Scientist: The target is a bacterial polymerase beta nucleotidyltransferase domain-containing protein: MICTIAGNIFPKGTELWAYGSRIKGTSHDGSDLDLVIKSQEKSPDAIDNLINFKEKLQSSNIPILIQVLDWEHIPKSFQDNIKQQYEVLCSVTEN

The starting binder is a nanobody, numbered sequentially along its chain: DVQLVESGGGLVQPGGSLRLSCAASESGFSRYYRAWYRQGPGEQRELVAVILSDGQTFYADSVKGRFTISRDNAKNMVYLLMSNLRPEDTAVYYCNRLNSGPWGQGTQVTVSS

In silico complex, binder last:
């Protein structure tokens, strides 16, 4: 569901990276899912797309808090921290 | 639904210190990442500091070593301790969830000799 919603919103080549407790093995079923949206190119639509994605997630039946950030709008040191341990949840493809 | 009230700004000499406060009225305060932003005269709003729900902190290079972000989840408060202030730190300071809006009125910090 999350990847389907992302595919309808973000440009092709966009990756959704998961990080935080669910990736570190410290999570439980109620744990937040931490996502960052990493697009291949800067886009004037990046913030609008993020807002739309958050709205679609809120209207879905997903029972956990999904905290979504945009890669270009977080500090470089936070980017470096995420790179230490993450998983690619999905990639928006050209299909 | 989210109300954000920034306070603690003022006029301070270079080298001085200020502590900004942010009161957030929202449920689930402790689950969200918090951030301070600032906007100087004629500039775009820039991210200054981030604090994660687990307490990890991250800073813009321009303020690293001088500013400290903290949070008090019991009081729904976020703080920014600013030390060794410089004229270029002059800005309106805003708090929010990371990568979120809407924005409060902010609190003005003016660093002038």
């Amino acid at each position: 569901m999350i990847c389907t919603i992302a595919g309808n919103i973000f440009p092709k080549g966009t990756e959704l990276w998961a990080y935080g407790s669910r990736i570190k093995g410290t999570s439980h079923d109620g744990s937040d899912l931490d996502l960052v949206i990493k697009s291949q190119e800067k886009s004037p639509d990046a913030i609008d797309n993020l807002i739309n994605f958050k709205e679609k997630l809120q209207s879905s039946n997903i029972p956990i808090l999904i905290q979504v950030l945009d890669w270009e709008h977080i500090p470089k040191s936070f980017q470096d921290n995420i790179k230490q341990q993450y998983e690619v949840l999905c990639s928006v493809t050209e299909n | 639904d989210v109300q954000l009230v920034e306070s603690g700004g003022g006029l301070v000499q270079p080298g001085g210190s200020l502590r900004l406060s942010c009161a957030a009225s929202e449920s689930g305060f402790s689950r969200y990442y918090r951030a301070w932003y600032r906007q100087g005269p004629g500039e775009q709003r820039e991210l200054v500091a981030v604090i994660l729900s687990d307490g990890q902190t991250f800073y813009a290079d321009s303020v690293k070593g001088r500013f400290t972000i903290s949070r008090d989840n019991a009081k729904n408060m976020v703080y920014l301790l600013m030390s060794n202030l410089r004229p270029e730190d002059t800005a309106v300071y805003y708090c929010n969830r990371l990568n979120s809006g809407p924005w409060g009125q902010g609190t003005q910090v003016t660093v002038s000799s």

How does it sit?

Colleague: Every structure and binding outcome here comes from computation rather than measurement. In CDR1, R31 forms a salt bridge with target D32, Y32 rests on target L65, and Y33 hydrogen-bonds to target D34. Binder L47, V50, L52 and F58 cover the target's surface from I74 to N81. In CDR3, L98 lies against target L69, I74 and F78, while N99 hydrogen-bonds to the target backbone at D70 and H73.

Scientist: Suppose Y32→F, F58→I, Y59→F and N99→H are introduced into the binder. What happens to binding?

Colleague: It is predicted to weaken greatly. No reliable pose emerges, so the new contacts are unknown. Losing the F58 ring against target P75 and F78, or the N99 hydrogen bonds, may contribute.

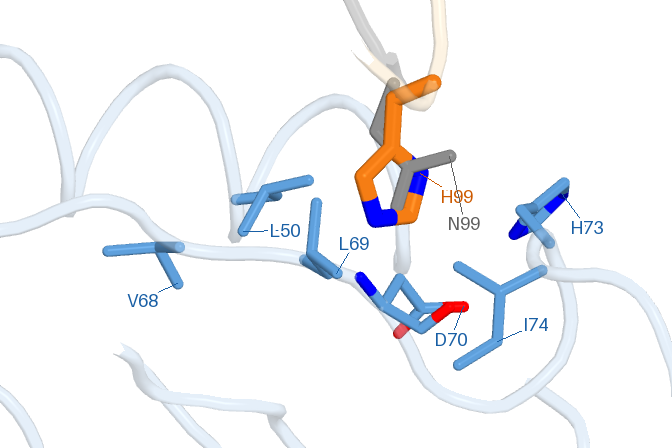
N99→H near target L69, D70 and H73, with the old side chain gray, the new one orange and target residues blue. These views use one predicted model apiece and draw its polar contacts as dashes; only those that persist from model to model count as bonds in the text.

Scientist: Up, down or flat: how do Y33→H and F58→Y affect binding?

Colleague: Up, in the prediction, making this mutant the incumbent, the best design so far and the base for further mutations. The smaller H33 hydrogen-bonds to target Y19 instead of D34 and gives up target L69 and F78. Y58 keeps the ring contacts and adds a hydrogen bond to target N81. Either mutation could account for the gain.

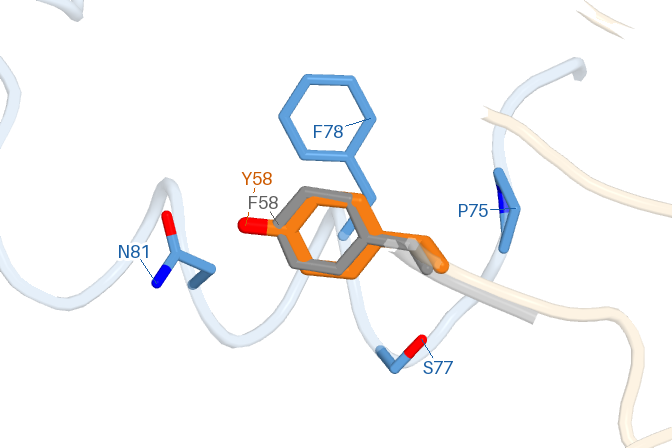
F58→Y beside target P75, S77, F78 and N81.

Scientist: Do R31→K and Y58→P represent an improvement?

Colleague: No, a large predicted regression, with no dependable pose. Lysine keeps the charge that pairs with target D32, though with different geometry. Proline removes the aromatic ring and may distort the binder's backbone.

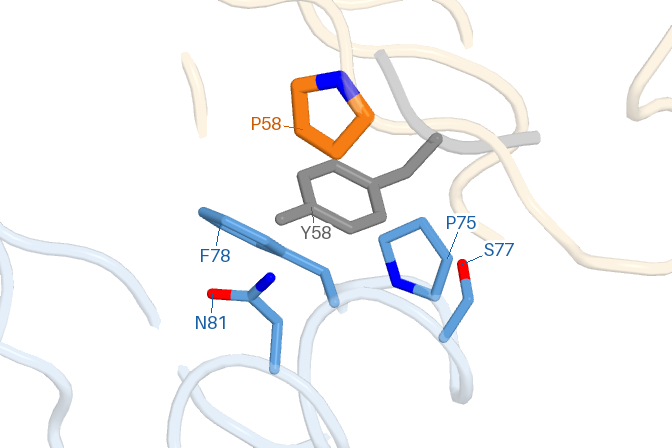
Y58→P beside target P75, F78 and N81.

Scientist: Are Q56→I, L98→F, N99→Q and S100→G expected to increase affinity?

Colleague: No, a decrease is expected. F98 and Q99 largely keep the old contacts, while binder positions 56 and 100 stay peripheral. Binder D54 gains a salt bridge to target K24, but Y58 loses its bond to target N81 and L47 leaves target I74, which may outweigh it.

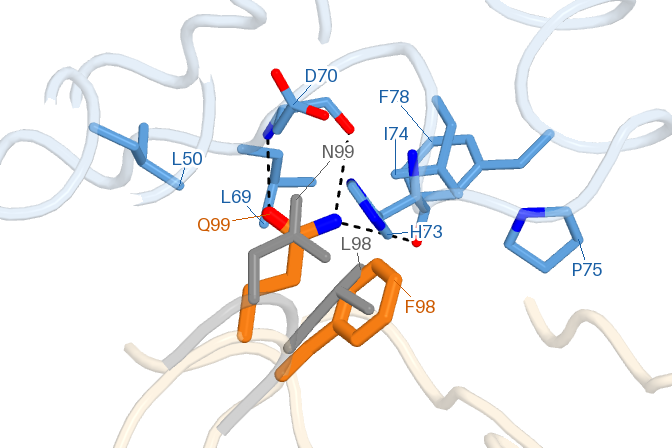
N99→Q and L98→F near target L69, D70, H73 and F78.

Scientist: Are V50→P and L52→F worth keeping?

Colleague: No, predicted binding falls sharply, and the mutant cannot be placed reliably. V50 and L52 normally meet target P75 and F78, respectively. Proline may disrupt their strand, and phenylalanine may crowd the fit.

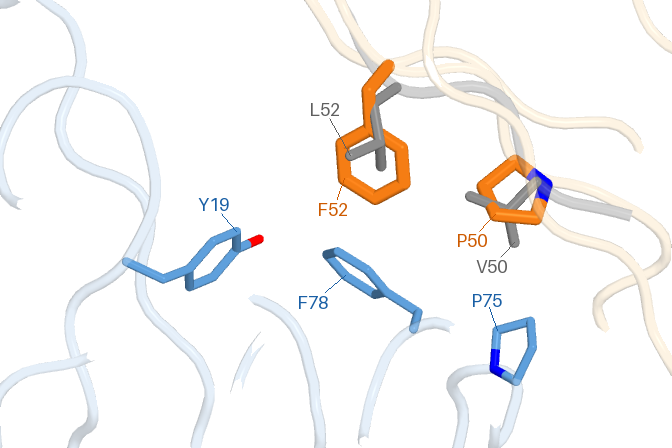
L52→F and V50→P near target Y19, P75 and F78.

Scientist: Suppose the binder takes L98→P and N99→Q. What happens?

Colleague: Binding is predicted to improve, and this becomes the incumbent. P98 keeps only target L69, while the longer Q99 retains the hydrogen bonds and adds packing against target L50 and D70. Binder H33 gains a bond to target D34, though L47 leaves target I74. Proline may stiffen CDR3 in a useful shape, but its effect is not isolated.

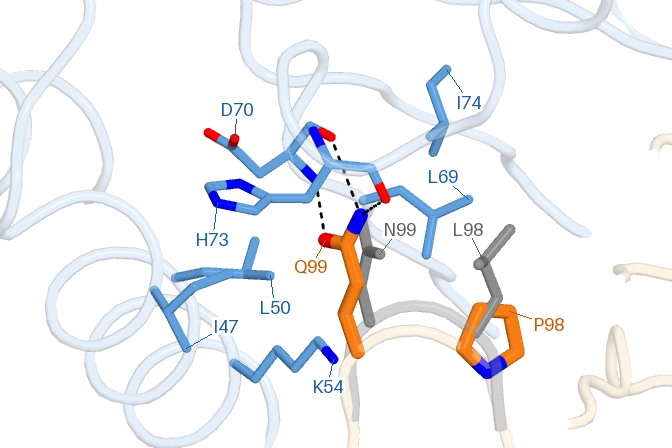
N99→Q and L98→P near target L50, K54, L69 and D70.

Scientist: Up, down or flat for Y32→G with D54→E?

Colleague: Far down, as modelled. Glycine removes the ring lying on target L65 and Q67, and E54 brings its negative charge near target D34, which loses its bond with binder H33. Both lost packing and repulsion are plausible causes.

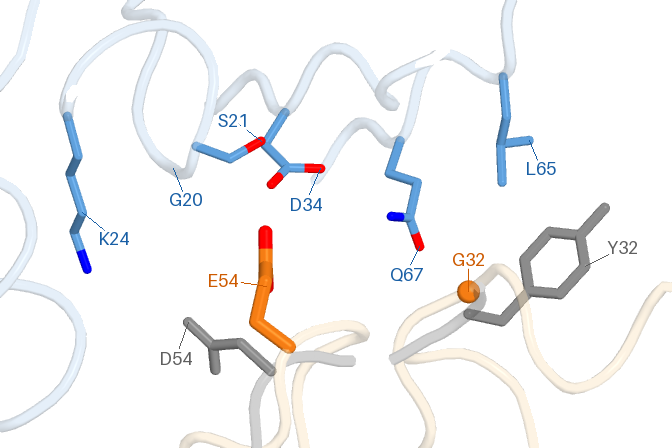
Y32→G and D54→E near target K24, D34, L65 and Q67.

Scientist: Does the Y32→K, Y58→I mutant bind better?

Colleague: No, it is predicted to be much worse, and its pose is uncertain. Both mutations remove aromatic rings from the interface, and isoleucine's side chain cannot hydrogen-bond to target N81.

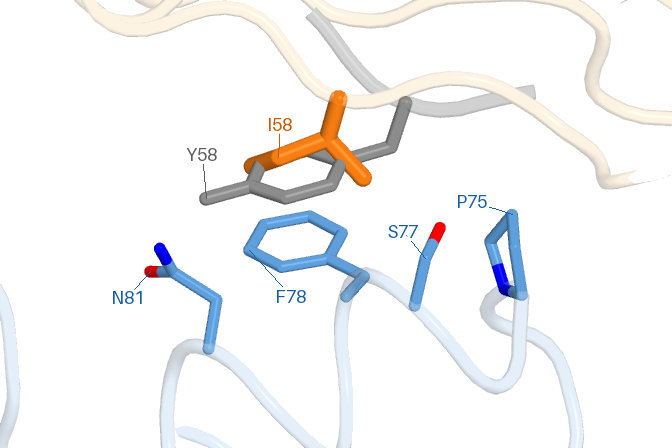
Y58→I beside target P75, F78 and N81.

Scientist: Should affinity rise with G28→S, Y32→L, R34→M and Y58→F?

Colleague: Yes, a rise is expected, and all four pass into the incumbent. S28 and M34 make no lasting target contact, L32 only grazes the surface, and F58 keeps its packing without the bond to target N81. The gains appear elsewhere: binder D54 forms a salt bridge with target K24, and binder Q56 and S100 hydrogen-bond to target N81 and K54, respectively. The loops may settle differently, but no single mutation can take credit.

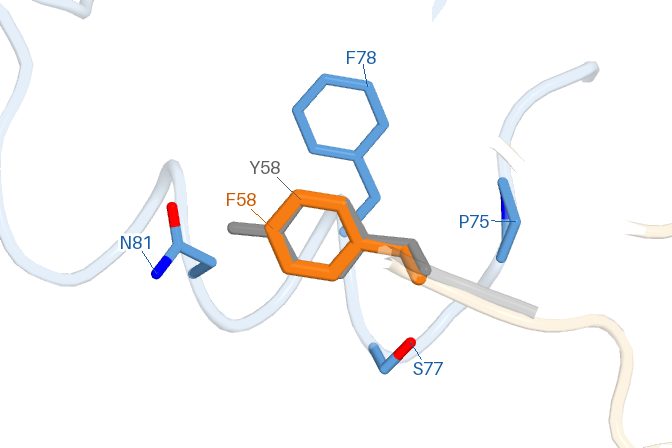
Y58→F beside target P75, S77, F78 and N81.

Scientist: Are L52→K and D54→N worth adopting?

Colleague: No, computed binding declines. K52 still reaches target F78 but puts a charge beside that nonpolar ring. Neutral N54 loses the salt bridge to target K24, and binder Q56 loses its bond to target N81. Any of these could matter.

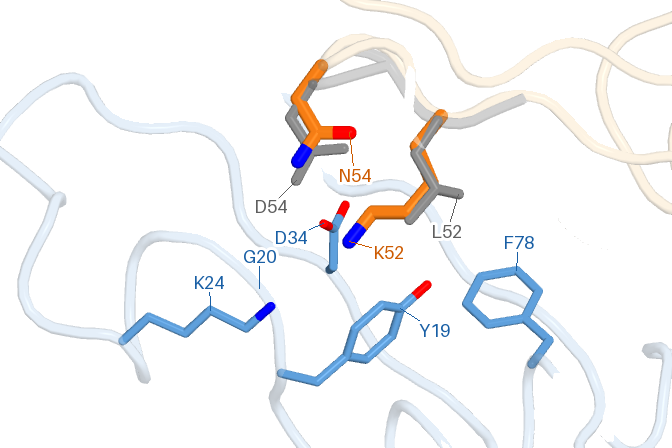
L52→K and D54→N near target K24 and F78.

Scientist: Suppose F58→Y and S100→G go in. What happens to binding?

Colleague: It is expected to weaken. Y58 bonds to target N81 while binder Q56 stops doing so, and glycine loses serine's bond to target K54. The tyrosine hydroxyl seems merely to replace an existing bond here.

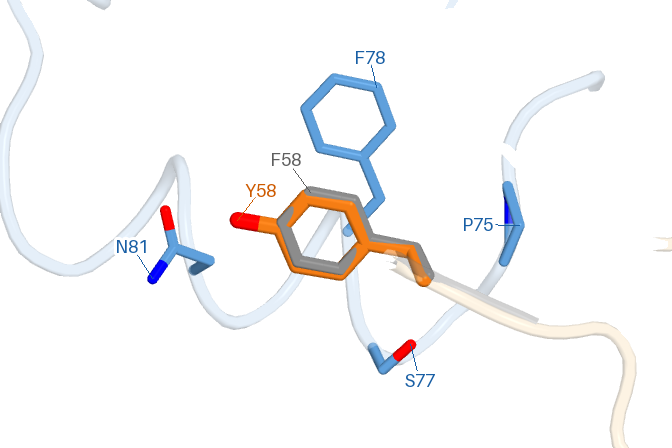
F58→Y beside target P75, F78 and N81.

Scientist: Up, down or flat for L32→Y, D54→N, Q56→K and P98→F?

Colleague: Steeply down, by prediction. Y32 and F98 add packing, but the salt bridge to target K24 disappears and K56 places a positive charge near that lysine. Hydrogen bonds to target N81 and K54 also go. Extra packing apparently cannot cover those costs.

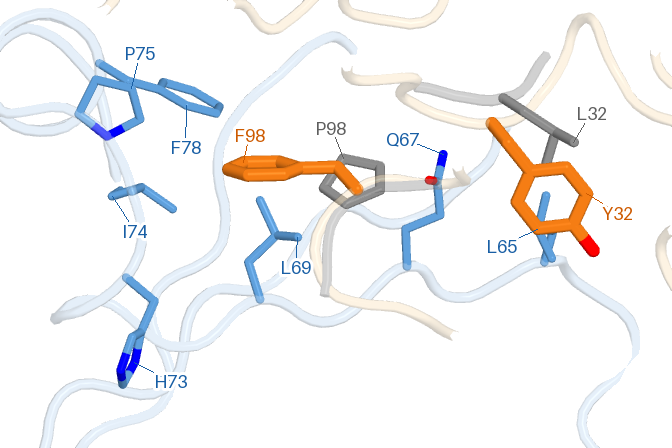
P98→F and L32→Y near target L65, Q67, L69 and F78.

Scientist: Do H33→N, F58→Y, P98→E and S100→L improve binding?

Colleague: No, the predicted regression is large. N33 keeps histidine's contacts, E98 forms a salt bridge with target K54, and L100 trades a hydrogen bond for packing. However, binder Y58 and V50 both come off target P75, and R31 loses its backbone bond to target Q67, suggesting a less favorable seating.

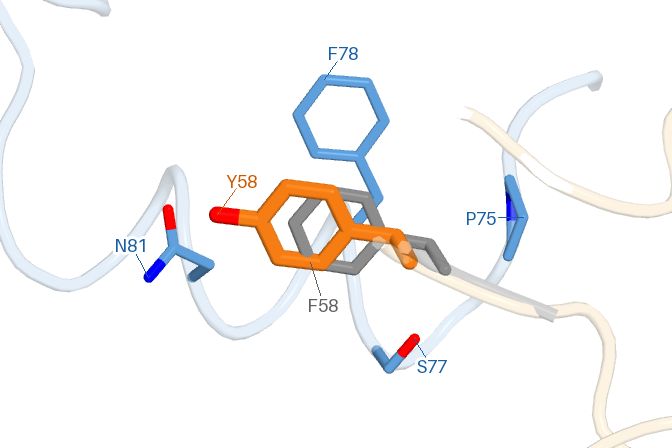
F58→Y with target P75, S77, F78 and N81.

Scientist: Are F58→I and S100→R expected to raise affinity?

Colleague: No, a large drop is expected, with no trustworthy pose. Isoleucine lacks the flat face that covers target P75 and F78, and arginine might be repelled by target K54.

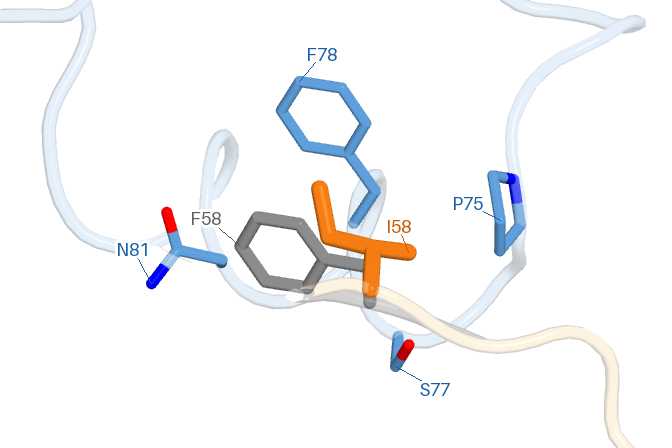
F58→I laid onto the earlier design's pose, near target P75, F78 and N81.

Scientist: Are Q56→N and G101→Y worth keeping?

Colleague: Not especially; predicted binding barely changes, so the incumbent stays. The shorter N56 loses the bond to target N81, while Y101 gains contact with target I51. The two may offset each other.

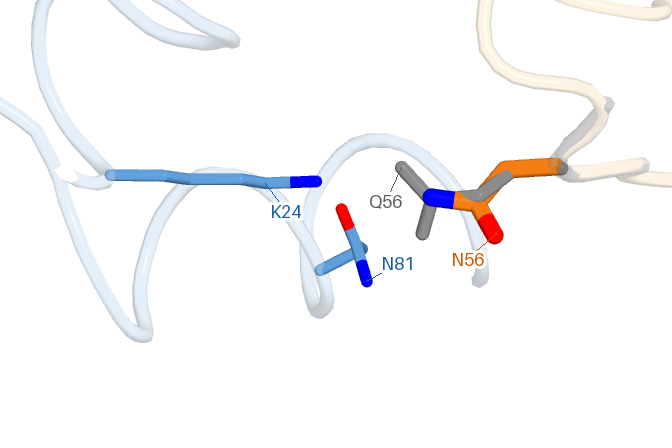
Q56→N near target K24 and N81.

Scientist: Suppose L32→Q and F58→I are introduced. What follows?

Colleague: Binding is predicted to weaken greatly. Binder position 32 stays marginal, but I58 holds only target F78, losing P75, S77 and N81. Binder V50 also leaves target P75. The missing ring is the likelier cause.

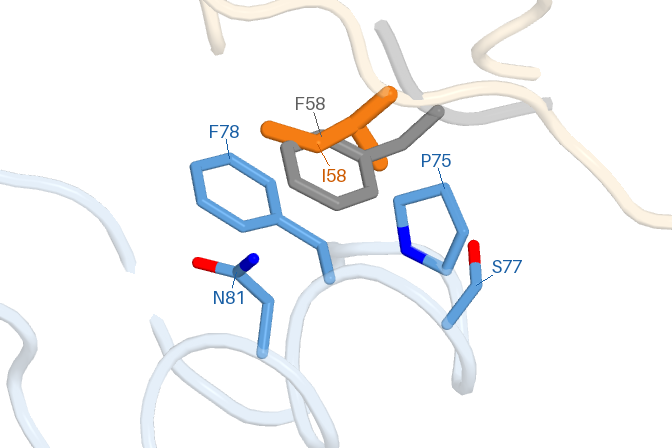
F58→I with target P75, S77, F78 and N81.

Scientist: Up, down or flat for L32→I and F58→L?

Colleague: Far down, as computed, without a reliable pose to inspect. Leucine is nonpolar like phenylalanine, so this suggests that position 58 needs the ring's shape too, although L32→I may contribute.

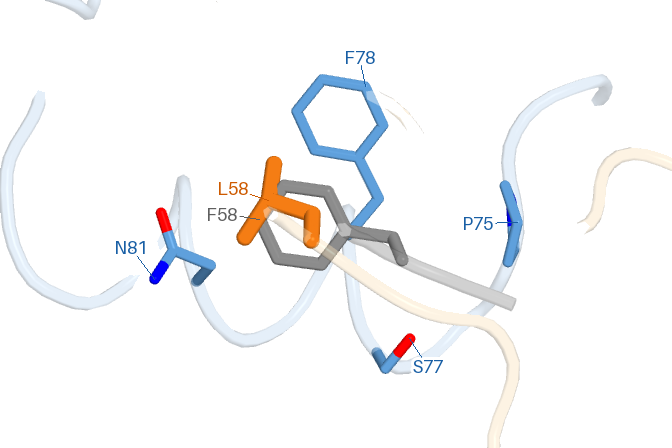
F58→L beside target P75, F78 and N81.

Scientist: Do S28→G, L32→Y, Q56→E and P98→L amount to an improvement?

Colleague: No, a large regression is predicted. Y32 adds packing on target L65 and Q67, E56 still bonds to target N81, and L98 still meets target L69. Binder S100 loses its bond to target K54, but the contacts hardly explain so large a fall.

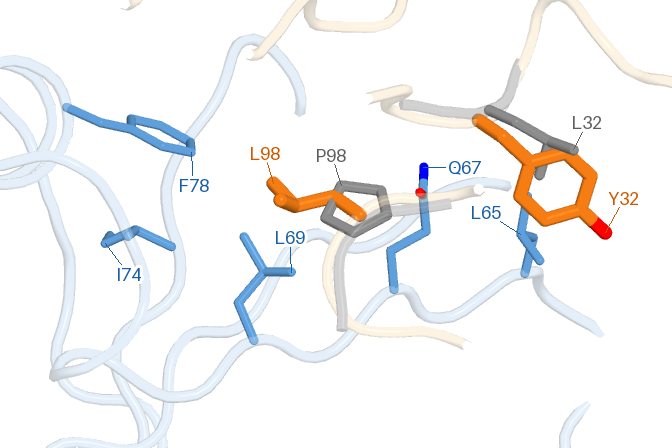
P98→L and L32→Y near target L65, Q67 and L69.

Scientist: Is higher affinity expected from R31→M, D54→E, P98→Y and Q99→I?

Colleague: No, much lower affinity is expected. M31 and E54 lose the salt bridges to target D32 and K24, and I99 cannot replace glutamine's bonds to the target backbone at D70 and H73. New packing, including Y98 on target F78, apparently falls short.

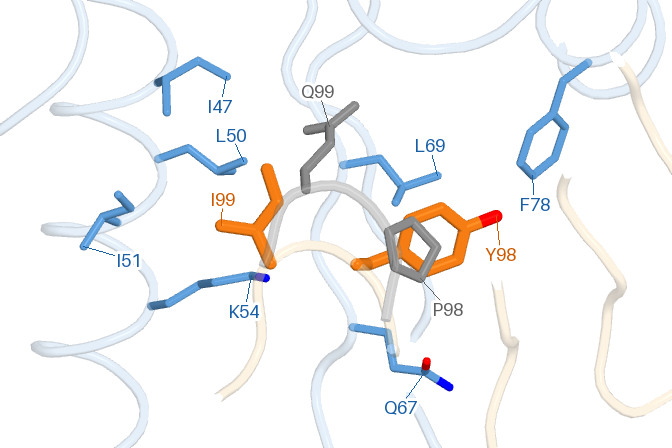
Q99→I and P98→Y near target I51, K54, L69 and F78.

Scientist: Which design is best overall?

Colleague: The incumbent carrying G28→S, Y32→L, Y33→H, R34→M, L98→P and N99→Q, with position 58 back at phenylalanine. It is predicted to bind far better than the start, and its interface is modelled with confidence: DVQLVESGGGLVQPGGSLRLSCAASESSFSRLHMAWYRQGPGEQRELVAVILSDGQTFYADSVKGRFTISRDNAKNMVYLLMSNLRPEDTAVYYCNRPQSGPWGQGTQVTVSS

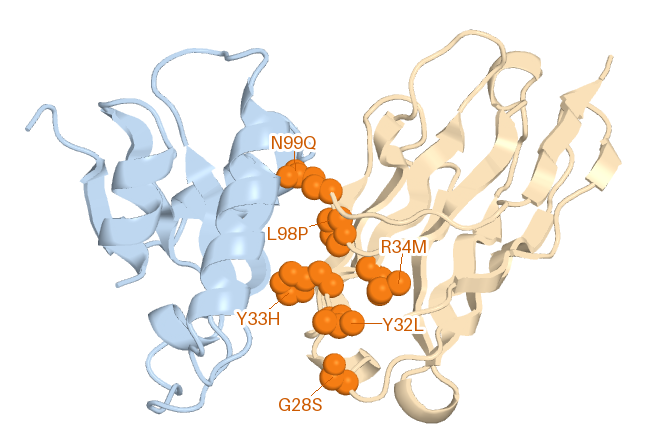
The final complex, with the target pale blue, the binder pale orange and side chains that differ from the start as orange spheres.

Scientist: What does this target want from a binder?

Colleague: The mutations come in groups, so each preference is an inference. Most consistently, the predictions favor an aromatic ring at binder position 58 over target P75, S77, F78 and N81, supported by nonpolar L47, V50 and L52 on the binder.

Around that patch, they favor complementary charges, with R31 facing target D32 and D54 facing target K24, plus hydrogen bonds from H33, Q56 and S100 to target D34, N81 and K54, respectively. In CDR3, they favor a compact proline at 98 against target L69 and an amide at 99 that reaches the target backbone.

They argue against aliphatic residues at binder position 58, proline at 50 or 58, positive charge near target K24, and negative charge near target D34. Added packing is generally a poor trade when it costs the surrounding salt bridges and hydrogen bonds.